Researcher: The target is a bacterial MoaD/ThiS family protein.

Target sequence: MQVKLYATLRALAGVTTLELPLADGATVRQLAECLAEHCPALAAQIFEPSGELSRRVHFMVDGRNSRWLPQGSETPLHSRQTLDVFPPAAGG

Starting minibinder: SLIFLRSALLPFSPEEFEKILKDEDEEAISKLVKQIKKKFGLDGPVGLGPDPDDENTLILLLDSKNGDVYIVKIKRIEDSDKVSASLFKFEDD

Modelled complex:
Amino acid sequence: MQVKLYATLRALAGVTTLELPLADGATVRQLAECLAEHCPALAAQIFEPSGELSRRVHFMVDGRNSRWLPQGSETPLHSRQTLDVFPPAAGG
Amino acid sequence: SLIFLRSALLPFSPEEFEKILKDEDEEAISKLVKQIKKKFGLDGPVGLGPDPDDENTLILLLDSKNGDVYIVKIKRIEDSDKVSASLFKFEDD
Repeated sequence: MQVKLYATLRALAGVTTLELPLADGATVRQLAECLAEHCPALAAQIFEPSGELSRRVHFMVDGRNSRWLPQGSETPLHSRQTLDVFPPAAGG
Repeated sequence: SLIFLRSALLPFSPEEFEKILKDEDEEAISKLVKQIKKKFGLDGPVGLGPDPDDENTLILLLDSKNGDVYIVKIKRIEDSDKVSASLFKFEDD
């Protein structure tokens, strides 16, 4: 399953795109976990120290923030979707 | 960090924007995205969703071919048929 990284996430990962070993039906949470596992430099951005998924990192599924989707971080994913991850939009 | 670049007003009624904030009107969302891209001269993939710190603010995330990332924050204007769009550039450290 392919995911594209943006801005500081791209810089921390050293790549624009990651191929993650996730099957169709994996959740946004599982994507986040897999991403942090494959790229440990991203872990502190993606997860709070408590282990909760960051509210401020944007996981986009076909151009929509997963926070808009009815299942939120439990949204099932499909490999044909575009998956984009943006860092926090801090600035106010 | 974010660097403010400029702002613009876009013609969206309070009712129209409320549906956009709830992801309830795909045509209105598409219209908003197209107007923002045209107004600010932006291209690339688009991420869209509510501001995690303010549910009444919409965030649009855009990539450019040069690797720059832009953020547009869209807010309603009280008693107006327009919304404000503020363009920011993502500064890499």

Modeller: Every structure and outcome here is a prediction, and none rests on a binding measurement.

Researcher: What does the first trial, D23G in the binder's first helix, do?

Modeller: It performs on a par with the starting design, which remains our reference. D23 forms a salt bridge with target R64 and rests against target W68. Glycine keeps only a faint contact with W68, so that bridge appears dispensable.

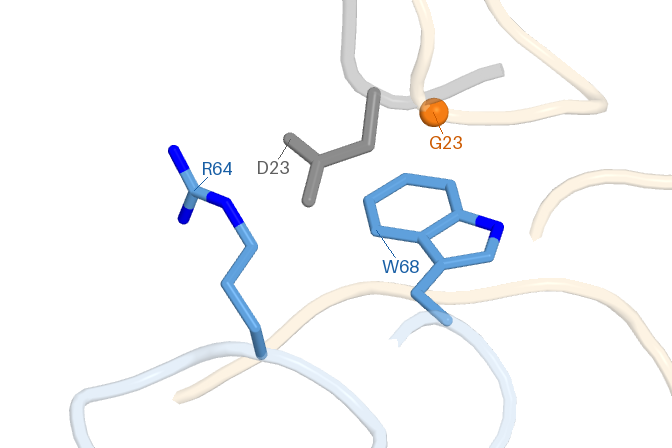
D23G near target R64 and W68, with the old side chain in gray, the new one in orange and target residues in blue. Throughout, dashed lines are the polar contacts of just the one model drawn; only those that persist from model to model count as bonds in the text.

Researcher: And D53Y, in a binder loop?

Modeller: It underperforms badly in silico. The aspartate pairs with target R56, whereas the tyrosine variant has no reliable pose. Losing the negative charge beside that arginine is a plausible cause.

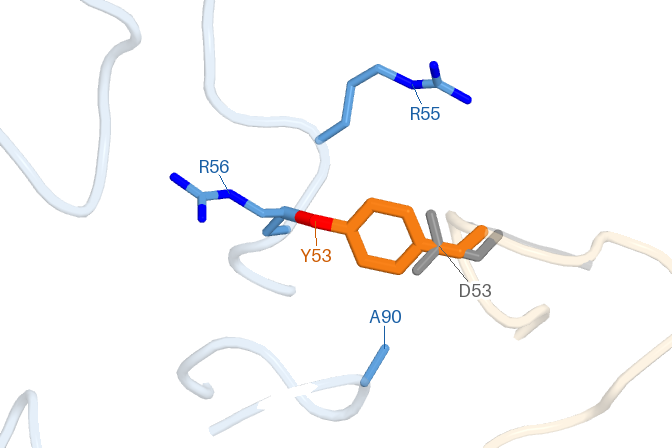
D53Y with target R55, R56 and A90.

Researcher: What about G47V, in the binder's second strand?

Modeller: This falls far below the reference in silico. G47 only grazes target M60 and G63, and with valine the complex cannot be modelled with confidence. Valine branches right next to the backbone, which may crowd the strand where it meets the target.

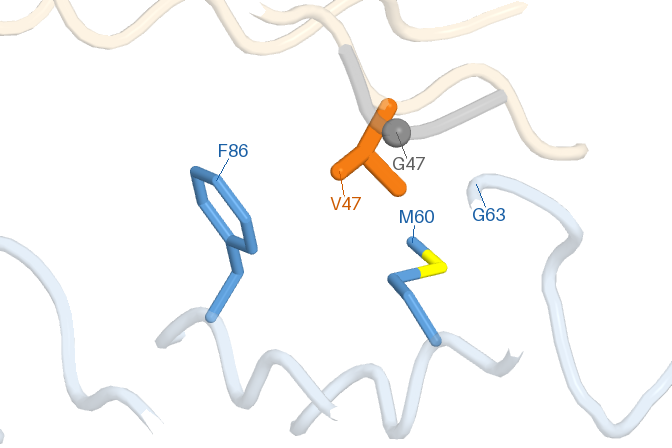
G47V with target M60, G63 and F86.

Researcher: How does L2M fare in the first strand?

Modeller: It underperforms in silico. L2 lies against A89 and G91 in the target's tail, and methionine keeps both while adding A90. Elsewhere, binder P52 loses contact with target H58. That loss, or methionine's greater flexibility, might offset the extra reach.

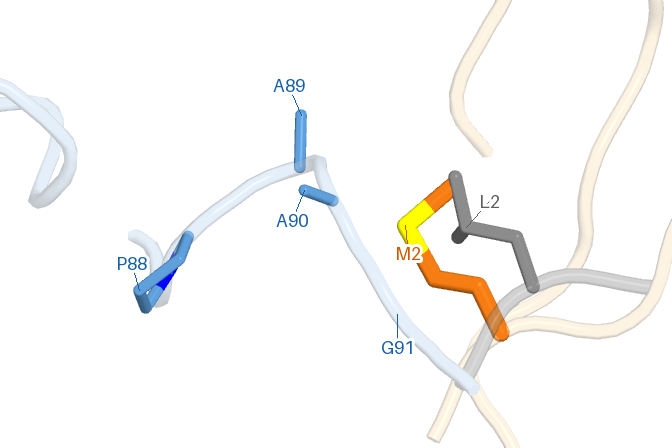
L2M with target P88, A89, A90 and G91.

Researcher: What happens with E26Y, in the second helix?

Modeller: The predicted result is essentially unchanged, and the reference stays. E26 makes a salt bridge with target R64, which tyrosine merely brushes. As with binder D23, the design seems able to spare one acidic partner of that arginine.

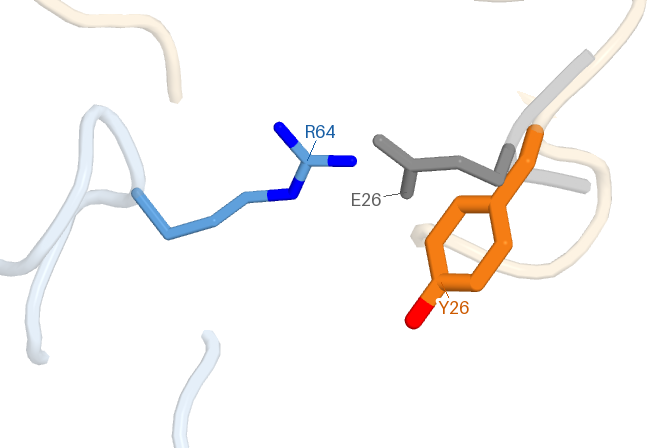
E26Y with target R64.

Researcher: And L48F, back in the second strand?

Modeller: Phenylalanine underperforms leucine in silico. L48 forms backbone hydrogen bonds with target G63 and N65, and its side chain meets target W68. The variant's placement is uncertain, but a rigid ring may fit poorly where the two backbones must stay close.

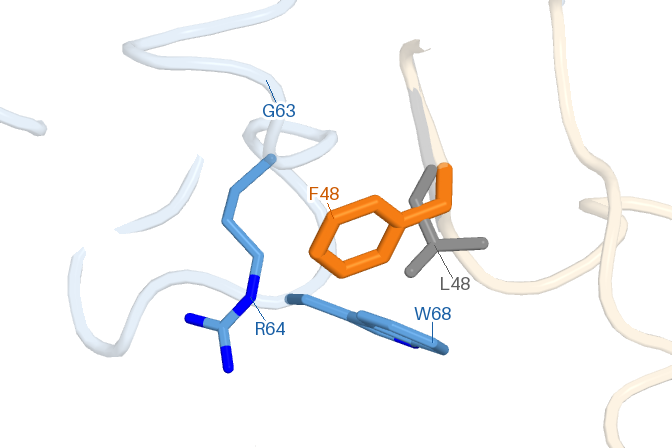
L48F with target G63, R64 and W68.

Researcher: What does P50T do, further along that strand?

Modeller: In silico it underperforms by a wide margin. P50 sits against target W68, and no dependable pose emerges with threonine. Proline both restrains the backbone and offers a nonpolar ring to tryptophan, and either role could matter.

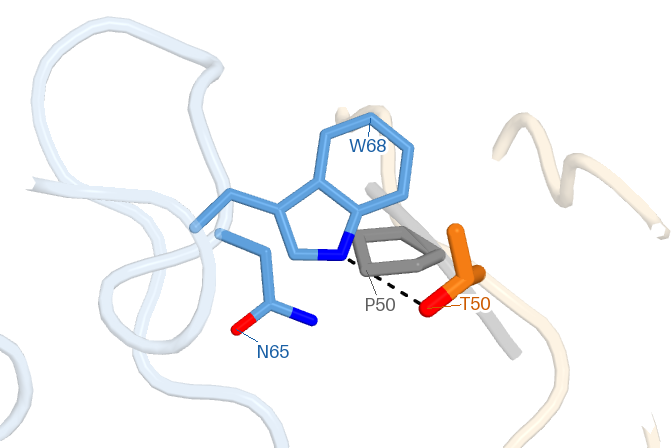
P50T with target N65 and W68.

Researcher: And P50F at the same position?

Modeller: It too underperforms heavily in silico. The proline's contact with target W68 gives way to a complex with no trustworthy arrangement. Being nonpolar is apparently not enough here.

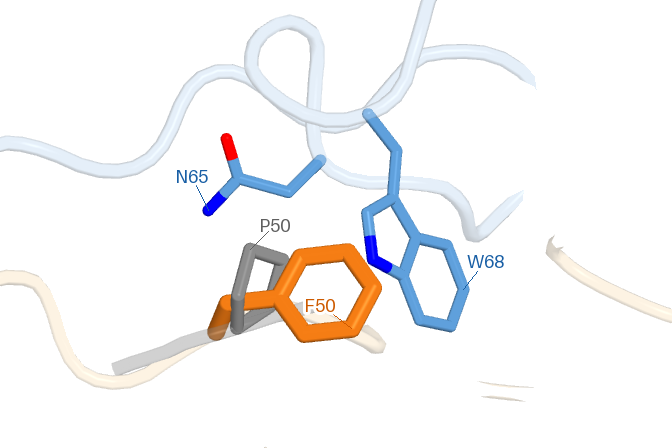
P50F laid onto the earlier design's pose, with target N65 and W68.

Researcher: How about F90Q, in the binder's fifth strand?

Modeller: The reference outperforms it in silico. F90 nestles against target A7, T8 and P87, while glutamine only skims target A7, P88 and A89. A flexible polar amide probably covers this largely nonpolar patch less well than a ring.

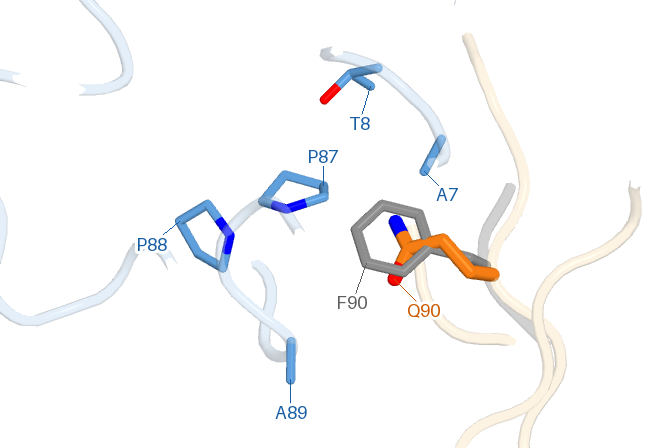
F90Q with target A7, T8, P87, P88 and A89.

Researcher: What comes of G49F, in the second strand?

Modeller: It underperforms severely in silico. G49 lightly touches target N65 and W68, and phenylalanine leaves the docking unresolved. Glycine may be what lets this stretch lie close to the target, so sparse contacts need not mean spare room.

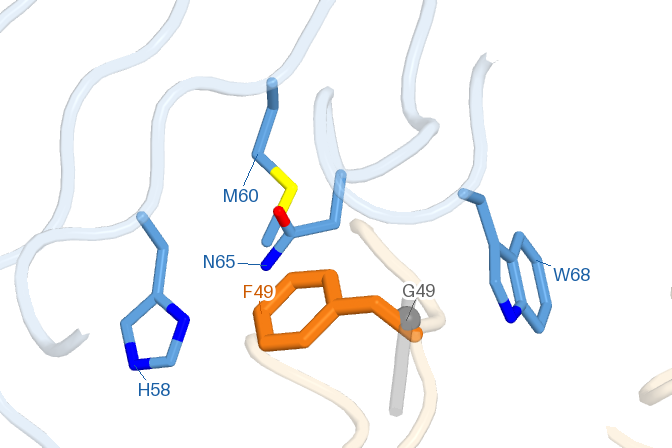
G49F laid onto the earlier design's pose, with target H58, M60, N65 and W68.

Researcher: Returning to the binder loop, what about D53T?

Modeller: That is far behind the reference in silico, and again no reliable pose is found. Threonine is close to aspartate in size but cannot form its salt bridge with target R56. Taken with D53Y, this suggests that charge matters more than size, although aspartate could also shape the loop.

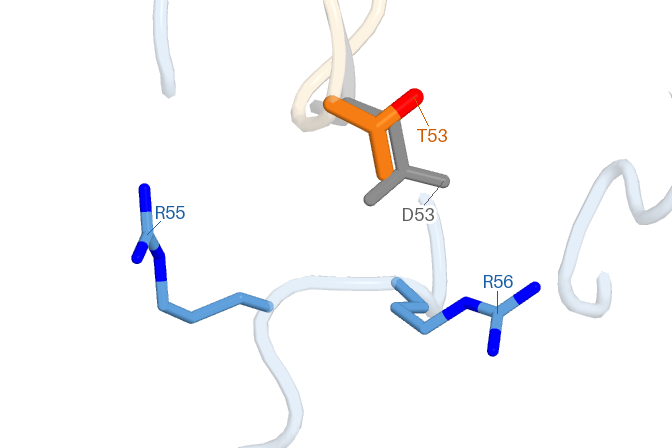
D53T with target R55 and R56.

Researcher: And P50Q?

Modeller: Glutamine greatly underperforms proline in silico, leaving the binder's position in doubt. Small polar, aromatic and long polar replacements all fare alike, which points to proline's particular geometry against target W68.

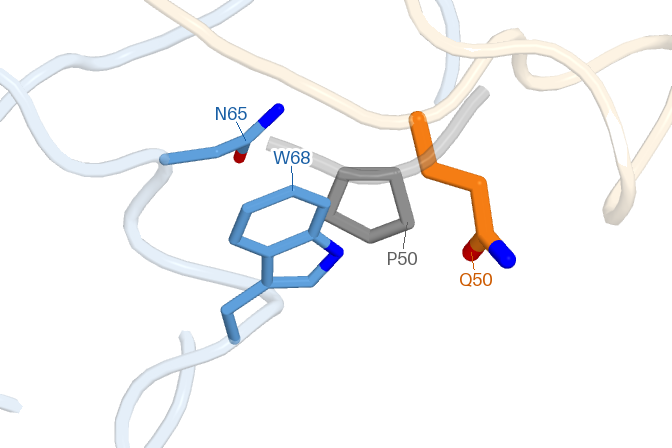
P50Q with target N65 and W68.

Researcher: What does L61V do in the binder's third strand?

Modeller: This substitution underperforms in silico. L61 spans target H58, M60 and F86, but valine reaches only F86. The shorter side chain probably leaves this nonpolar surface underfilled.

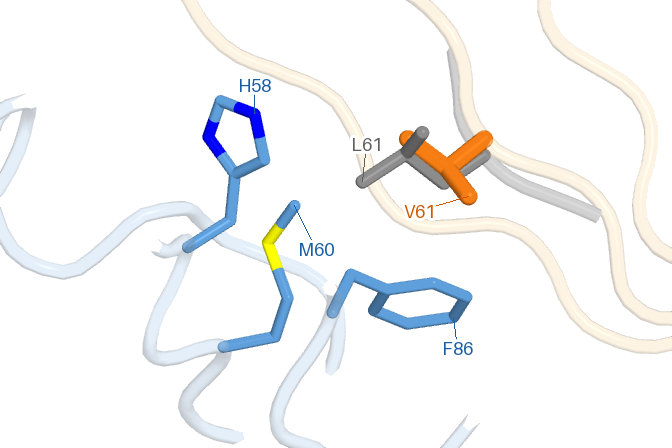
L61V with target H58, M60 and F86.

Researcher: And L61F?

Modeller: It strongly outperforms the reference in silico and takes its place. Phenylalanine retains target H58, M60 and F86 and also reaches target A89, though binder L2 loses target G91. The order of valine, leucine and phenylalanine suggests that fuller coverage of this patch improves predicted binding.

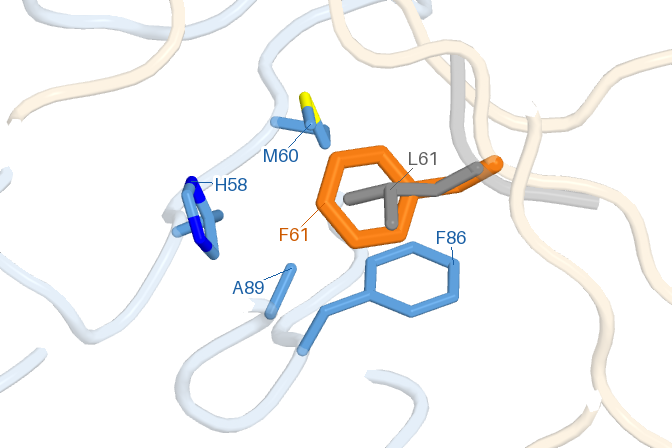
L61F with target H58, M60, F86 and A89.

Researcher: With F61 carried forward, what does V46A do in the second strand?

Modeller: It underperforms the new reference sharply in silico. V46 is tucked against target Y6, D84 and F86. Alanine gives these up and just grazes target G63, so trimming the side chain likely uncovers the aromatic surface.

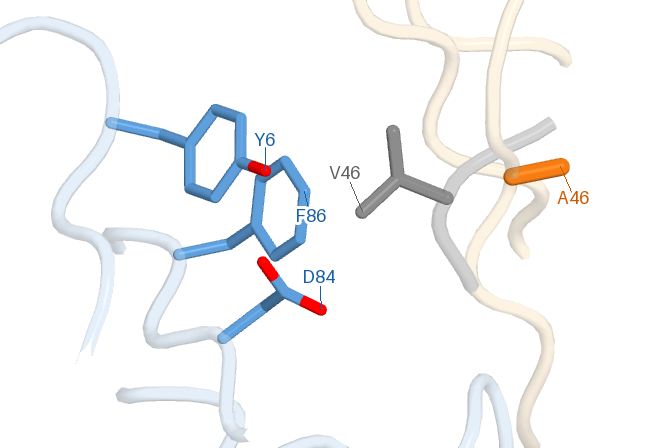
V46A with target Y6, D84 and F86.

Researcher: How does L48I compare?

Modeller: It comes out about level in silico and is not kept. Isoleucine preserves the backbone bonds to target G63 and N65 and the contact with target W68. It adds target R64, and binder I29 now meets W68, without evident benefit. The position seems to accept an aliphatic side chain of leucine's size more readily than a ring.

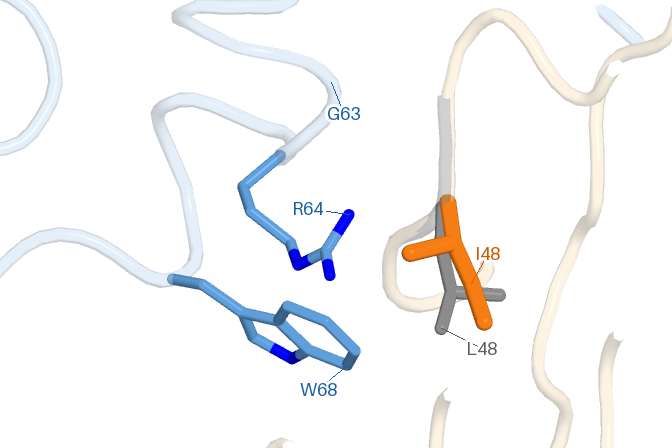
L48I with target G63, R64 and W68.

Researcher: What about G47Y?

Modeller: Tyrosine outperforms glycine in silico, and this design becomes the reference. Where G47 hardly met the target, Y47 hydrogen-bonds to target Y6 and lies against target M60, G63, D84 and F86. Binder P52 also gains side-chain packing with target R55. Meanwhile binder V46 loses target Y6 and F86, and binder V69 loses Y6, so Y47 appears to take over part of their surface.

Unlike valine, tyrosine does not branch beside the backbone, which may explain the contrast with G47V. That trial lacked F61, however, so the comparison is imperfect.

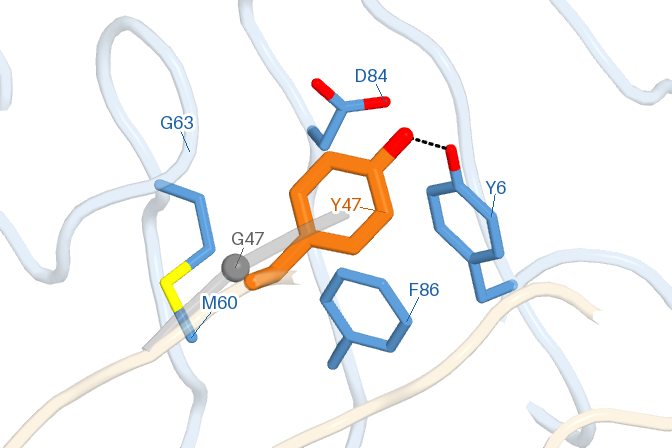
G47Y with target Y6, M60, G63, D84 and F86.

Researcher: With Y47 and F61 in place, what does K75R do in the fourth strand?

Modeller: It makes no appreciable difference in silico, so the reference stands. Neither lysine nor arginine has a persistent contact with the target, and the positive charge is conserved.

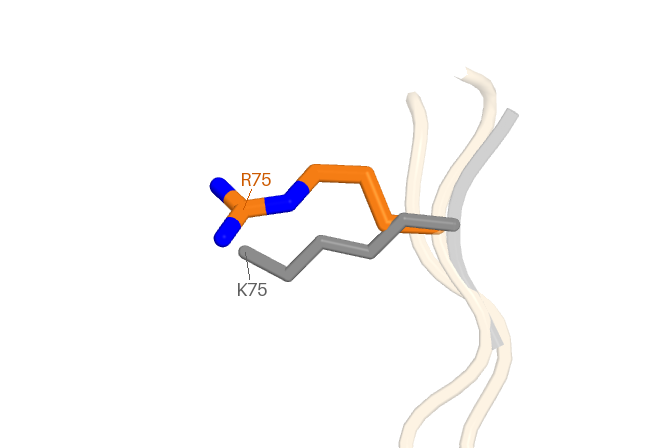
K75R, with no target residue close enough to be drawn.

Researcher: And K73A, in the same strand?

Modeller: Alanine underperforms in silico. K73 hydrogen-bonds to the backbone of target A89 and G91 and leans on A89, whereas alanine makes no lasting contact. Lysine probably helps hold the target's tail.

The interface also shifts elsewhere. Binder E26 and I29 lose target R64, and binder L48 loses its backbone bond to target G63. Binder E24 gains a salt bridge to target R64, binder D53 gains one to target R55, and binder P50 meets target R67. The decline may therefore reflect more than the local loss.

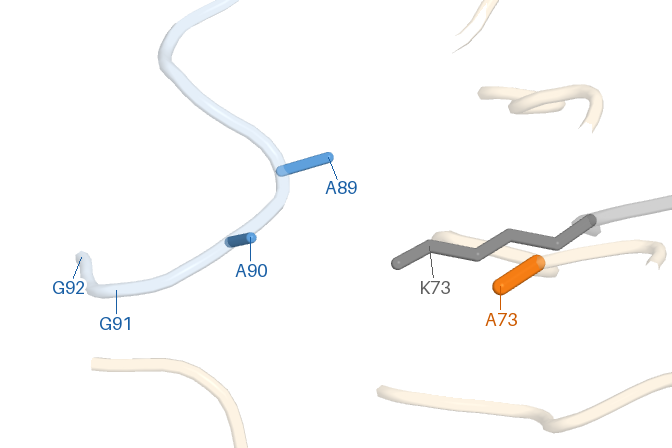
K73A with target A89, A90, G91 and G92.

Researcher: Which design is best overall?

Modeller: The one carrying L61F and G47Y. It far outperforms the starting design in silico, and its interface is predicted with confidence.

Final sequence: SLIFLRSALLPFSPEEFEKILKDEDEEAISKLVKQIKKKFGLDGPVYLGPDPDDENTLILFLDSKNGDVYIVKIKRIEDSDKVSASLFKFEDD

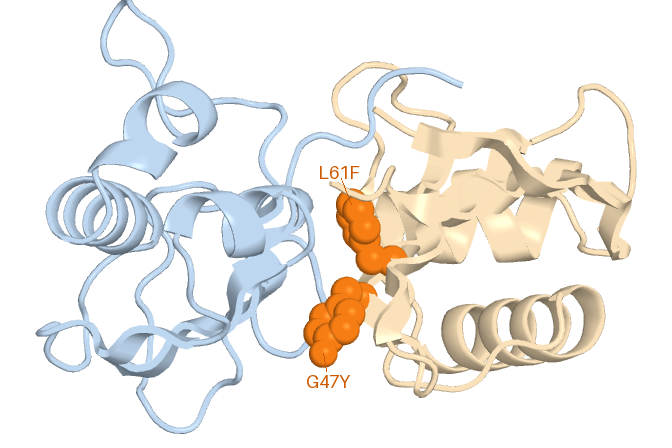
The final complex, with the target in pale blue, the binder in pale orange and the side chains that differ from the start as orange spheres.

Researcher: What does this target want from a binder?

Modeller: The predictions favor aromatic coverage of the surface around target M60 and F86. Phenylalanine at binder position 61 extends this to target H58 and A89, and tyrosine at binder position 47 adds a hydrogen bond to target Y6. They also favor a strand lying close enough for backbone bonds to target G63 and N65, with leucine or isoleucine at binder position 48, glycine at 49 and proline at 50, beside target W68.

Around that core, the preferred binder residues are D53 opposite target R56, K73 and L2 along the target's tail, and F90 against target A7 and P87. Binder positions 23, 26 and 75 each tolerate the substitution tried.

The models argue against shrinking binder positions 46, 61 or 73, putting valine at 47 or phenylalanine at 48 or 49, replacing the proline at 50, removing the charge at 53, or making position 90 polar.